A phenylalanine projects from a helix of the target, a bacterial response regulator receiver protein. Aliphatic side chains and a neighbouring loop extend this hydrophobic patch, and acidic residues line its rim. The binder is a 63-residue helical minibinder.

Target sequence: MVHVLVVDDDFSIRQVIRFALEDEGYSVDEAPDGEAALAAIDLHHPDVILLDMRMPGMDGWDFVERYREHHGHRAPIIILTASQDPFRGREEIHPENHLAKPFDLDVLLERIAALVERAAGEEG

Starting binder sequence: SINPESLGRVGLRRIKARKGEEREALYRVFDNMAREGLEKIEDPEEREKLLRVRETLREMYLQ

All structures and effects on binding here are computed estimates, untested by experiment. Each mutant of the binder is compared with the parent sequence, meaning the best design up to that point.

## Mutant 1: positions 10 and 45

With aspartate in place of Val10 and lysine in place of Glu45, predicted binding is about the same. Aspartate still lies against target Leu105, position 45 makes no lasting contact either way, and binder Arg13 gains a salt bridge to target Glu24. That bridge might offset the cost of a charge beside leucine. Neither mutation is kept.

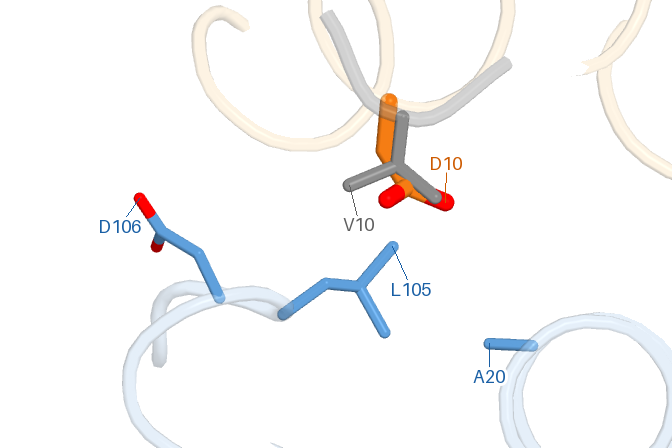
Aspartate (orange) in place of Val10 (gray), with target Ala20, Leu105 and Asp106 in blue. Here and below, any dashes link polar atoms that lie close in one sampled model; a bond that most other predictions lack is treated as absent in the text.

## Mutant 2: positions 9 and 32

Asparagine in place of Arg9 and glutamate in place of Asn32 are predicted to be strongly destabilizing for binding. In the parent sequence, Arg9 pairs with target Asp106 and Asn32 hydrogen-bonds to target Ser12. The mutant cannot be placed reliably, perhaps because a more negative binder suits this acidic site poorly.

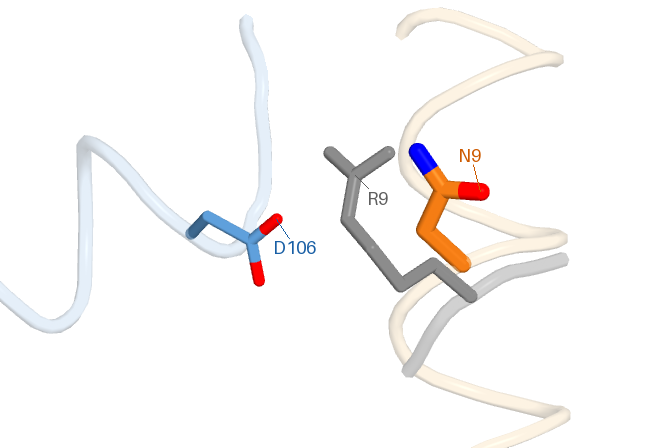
Asparagine in place of Arg9, with target Asp106.

## Mutant 3: positions 26 and 33

Next to the parent sequence, the mutant with valine in place of both Leu26 and Met33 is predicted to bind better. On the binder's second helix, position 26 still meets target Phe19, and position 33 still meets target Ser12, Ile13 and Val16. Binder Asn32 loses its hydrogen bond. Smaller side chains may fit more easily, though the contacts do not explain the gain. Both mutations carry forward.

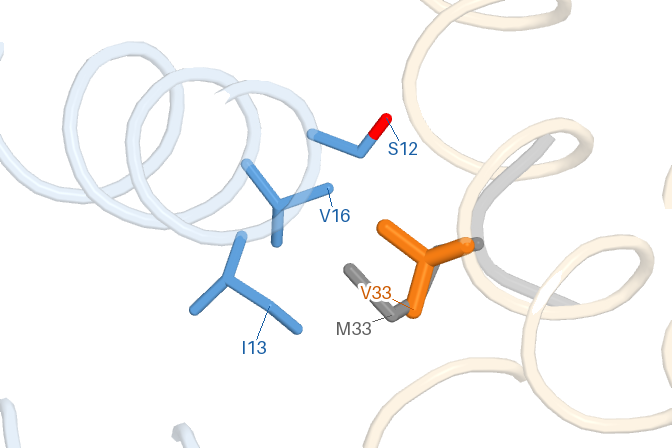
Valine in place of Met33, with target Ser12, Ile13 and Val16.

## Mutant 4: positions 2 and 6

As a result of tyrosine in place of Ile2 and methionine in place of Ser6, much predicted affinity is lost. Binder Ile2 nestles among target Ile13, Val16, Phe103 and Leu105, while Ser6 hydrogen-bonds to target Asp104 and the backbone of target Leu105. No dependable arrangement emerges for the mutant, and either larger side chain could be crowding the target's loop.

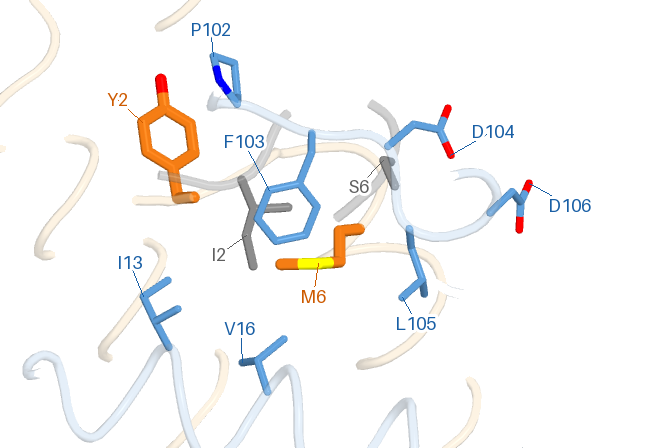
Tyrosine in place of Ile2 and methionine in place of Ser6, with target Ile13, Val16 and Pro102 through Asp106.

## Mutant 5: positions 3 and 26

When tryptophan in place of Asn3 and leucine in place of Val26 are modelled, the complex is destabilized. Tryptophan keeps the backbone hydrogen bond to target Phe103, adds a hydrogen bond to target Pro102 and spreads along that loop. Leucine, like valine, touches target Phe19. Added contacts evidently do not guarantee a better prediction.

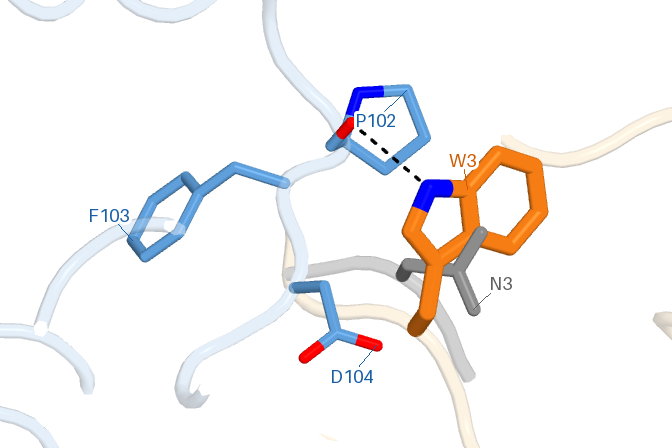
Tryptophan in place of Asn3, with target Pro102, Phe103 and Asp104.

## Mutant 6: positions 2 and 18

With tyrosine in place of both Ile2 and Arg18, predicted binding is far worse, and the binder's placement is uncertain. Tyrosine may be too large for the hydrophobic cluster around position 2. It also lacks the charge that lets Arg18, in a binder loop, pair with target Asp23.

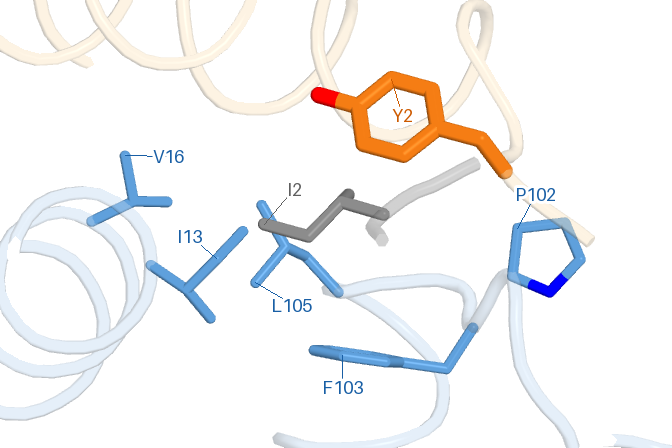
Tyrosine in place of Ile2, overlaid on the parent's pose, with target Ile13, Val16, Phe103 and Leu105.

## Mutant 7: positions 2 and 26

Valine in place of Ile2 and leucine in place of Val26 are computed to be destabilizing for binding. The shorter valine keeps target Phe103 and Leu105 but no longer reaches target Ile13 or Val16. Leucine stays against target Phe19. Both mutants that restore Leu26 fare worse, hinting that valine suits that position better.

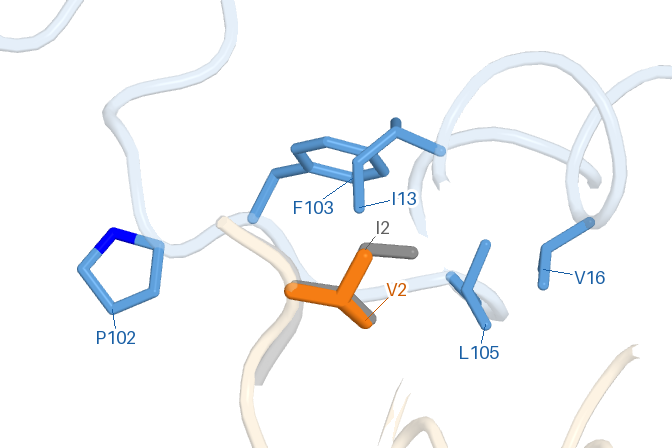
Valine in place of Ile2, with target Ile13, Val16, Phe103 and Leu105.

## Mutant 8: positions 14 and 33

Compared with the parent sequence, the mutant with glutamate in place of Arg14 and alanine in place of Val33 is expected to bind better. Position 14, on the first helix, gives up salt bridges to target Asp23 and Glu24 and now leans on target Phe19, its negative charge close to Asp23. Alanine only grazes target Ser12 and Val16.

Charge alone would suggest a loss. The new contact with the aromatic ring, or extra room at position 33, may outweigh it. Both mutations carry forward.

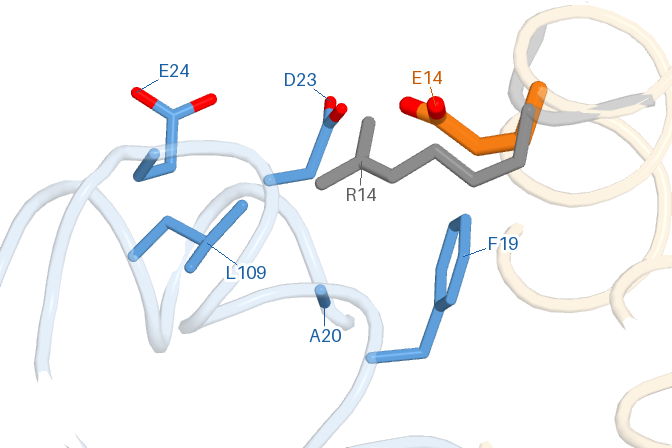
Glutamate in place of Arg14, with target Phe19, Asp23 and Glu24.

## Mutant 9: positions 6 and 18

As a result of alanine in place of Ser6 and leucine in place of Arg18, predicted affinity falls sharply, and no trustworthy complex results. Alanine lacks the hydroxyl that serine offers the target's loop. Leucine might match arginine's contact with target Phe19, but cannot replace its salt bridge to target Asp23.

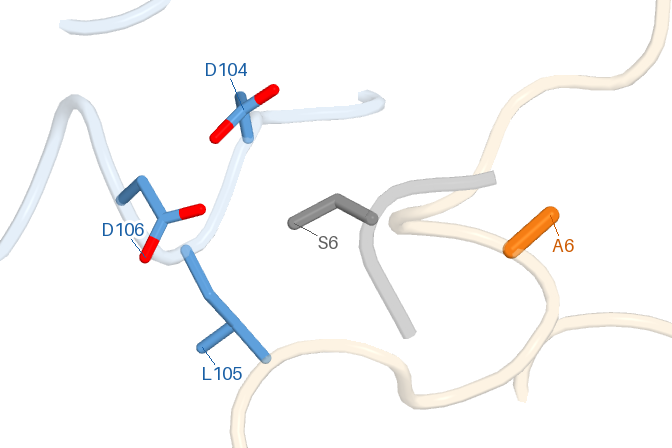
Alanine in place of Ser6, overlaid on the parent's pose, with target Asp104, Leu105 and Asp106.

## Mutant 10: positions 18 and 30

When tyrosine in place of Arg18 and arginine in place of Phe30 are modelled, the complex is greatly destabilized. The binder sits differently, and neither new residue holds a contact with the target. In the parent sequence Phe30 covers target Val16 and Phe19, where burying a charge would probably be costly. The salt bridge from Arg18 also disappears.

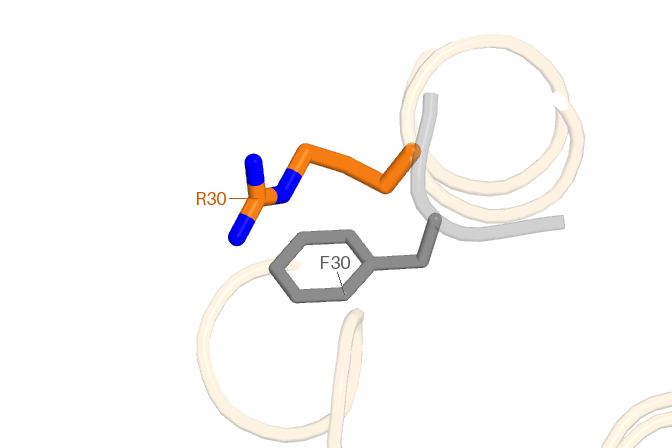
Arginine in place of Phe30, with the parent overlaid on the new pose and no target residue near enough to draw.

## Mutant 11: positions 1 and 18

With isoleucine in place of Ser1 and tryptophan in place of Arg18, the interface is predicted to be far weaker, and its geometry is unresolved. Binder Ser1 bonds to target Phe103 through its backbone, which isoleucine could also do. Suspicion therefore falls more on losing Arg18, although that mutation is not tested alone.

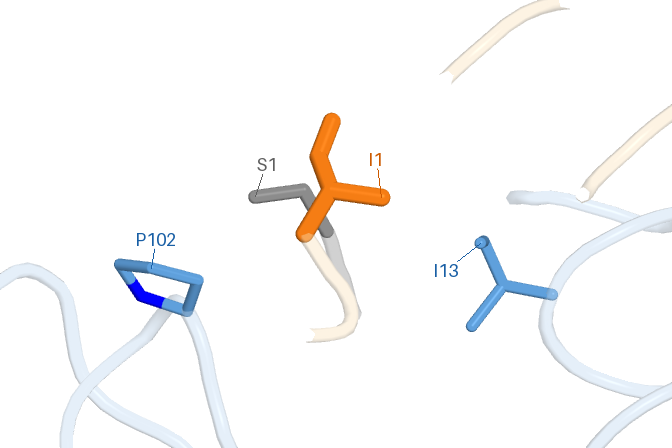
Isoleucine in place of Ser1, with target Ile13 and Pro102.

## Mutant 12: positions 2 and 6

Valine in place of Ile2 and glutamine in place of Ser6 are predicted to destabilize binding severely, leaving no clear binding mode. Valine trims the hydrophobic contact at position 2. Glutamine can form hydrogen bonds, but may be too long for serine's place beside target Asp104 and Leu105.

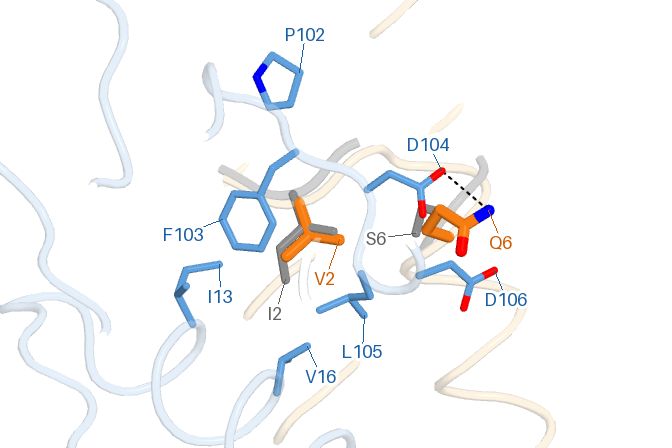
Valine in place of Ile2 and glutamine in place of Ser6, with target Ile13, Val16 and Pro102 through Asp106.

## Mutant 13: positions 2 and 32

Next to the parent sequence, the mutant with leucine in place of Ile2 and glycine in place of Asn32 is predicted to bind worse. Leucine meets the same target residues as isoleucine, and position 32 only brushes target Ser12 either way. The contacts leave the loss unexplained, though glycine may loosen the second helix.

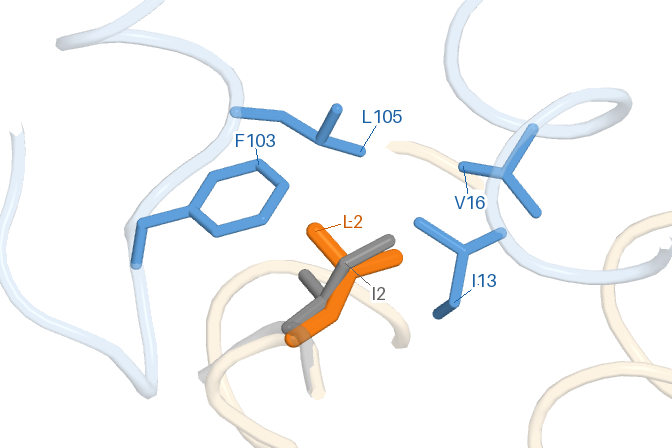
Leucine in place of Ile2, with target Ile13, Val16, Phe103 and Leu105.

## Mutant 14: positions 6 and 10

Valine in place of Ser6 and aspartate in place of Val10 cost a great deal of predicted affinity, and the binder finds no definite position. Aspartate beside target Leu105 was tolerated earlier, albeit in another background. This points toward valine, whose branched side chain cannot hydrogen-bond to the target's loop.

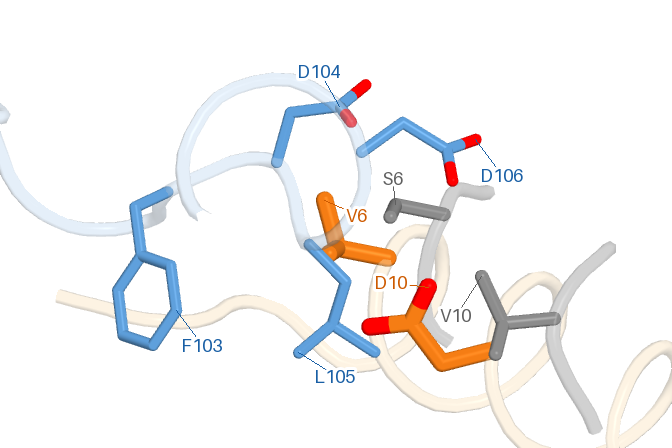
Valine in place of Ser6 and aspartate in place of Val10, overlaid on the parent's pose, with target Phe103 through Asp106.

## Mutant 15: positions 2 and 9

When valine in place of Ile2 and proline in place of Arg9 are modelled, the complex is strongly destabilized, and its contacts cannot be read with confidence. In the parent sequence, Arg9 bridges target Asp104 and Asp106. Proline removes that charge and probably distorts the first helix, on top of any effect of shortening position 2.

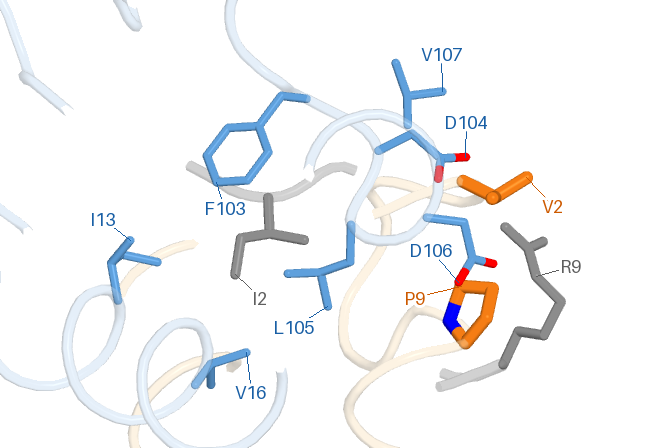
Valine in place of Ile2 and proline in place of Arg9, overlaid on the parent's pose, with target Ile13, Val16 and Phe103 through Val107.

## Mutant 16: positions 2 and 14

With valine in place of Ile2 and leucine in place of Glu14, predicted binding is far better. Leucine rests against target Phe19 and Asp23 without glutamate's repulsive charge, and binder Ala25 gains contact with the same ring. Valine keeps target Ile13, Phe103 and Leu105 but loses Val16. Binder Asn3 also parts from target Pro102, and binder Ser6 loses its hydrogen bond to target Asp104.

Since the other mutants carrying Val2 all fare worse, leucine is the likelier source of the gain, though no mutant isolates it. Both mutations carry forward.

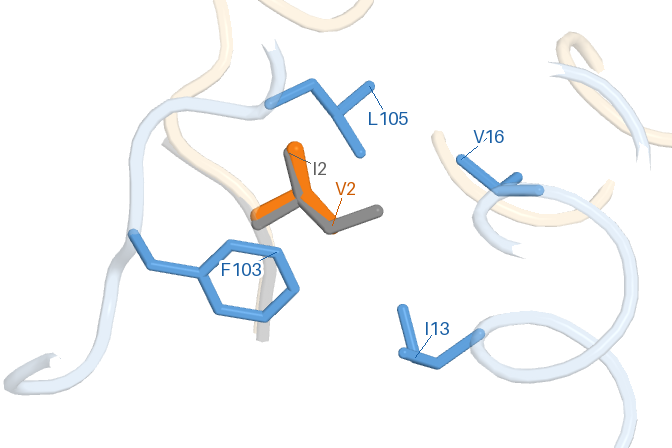
Valine in place of Ile2, with target Ile13, Val16, Phe103 and Leu105.

## Mutant 17: positions 14 and 29

Phenylalanine in place of Leu14 and glycine in place of Val29 are predicted to be highly destabilizing for binding. Phenylalanine keeps leucine's contacts and adds target Ala20, while binder Ser6 and Phe30 regain interactions with target Asp104 and Phe19, respectively. Glycine, however, scarcely reaches target Gln15, Val16 and Phe19, which valine covers. A gap there, or a looser helix, plausibly dominates.

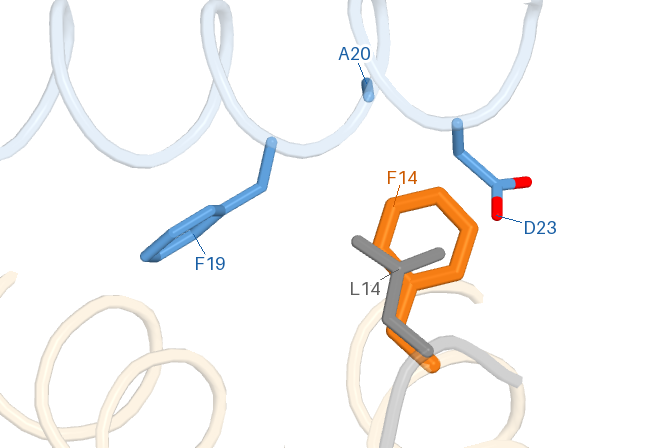
Phenylalanine in place of Leu14, with target Phe19, Ala20 and Asp23.

## What the predictions favor

The best design is mutant 16, predicted to bind far better than the start. It has valine in place of Ile2, leucine in place of Arg14, valine in place of Leu26 and alanine in place of Met33.

Final binder sequence: SVNPESLGRVGLRLIKARKGEEREAVYRVFDNAAREGLEKIEDPEEREKLLRVRETLREMYLQ

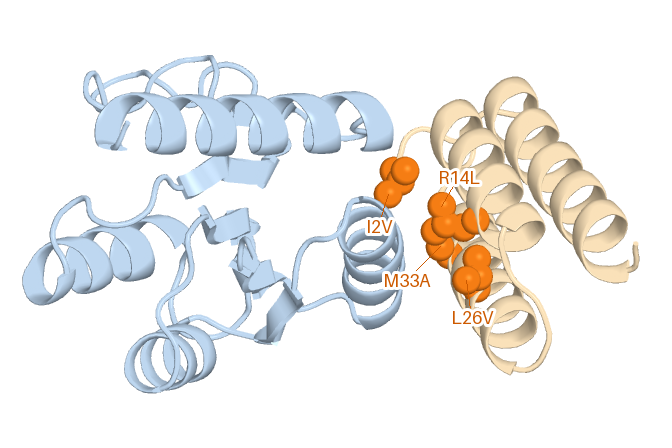
The final complex, with the target pale blue, the binder pale orange and side chains that differ from the start as orange spheres.

Because the mutations come in pairs, preferences at single positions are inferences. Along the target's loop, the predictions favor backbone hydrogen bonds from binder positions 1 and 3, isoleucine or valine at 2, and serine at 6. Around target Val16 and Phe19, they favor a hydrophobic face made of binder Leu14, Val26, Val29 and Phe30, with a small residue at 33. At the acidic rim, they favor binder Arg9 for target Asp104 and Asp106, and binder Arg18 for target Asp23.

They disfavor replacing Ser6 or either of those arginines, and they argue against tyrosine at position 2, a charge at 30, and glycine or proline at the helical contact positions tried.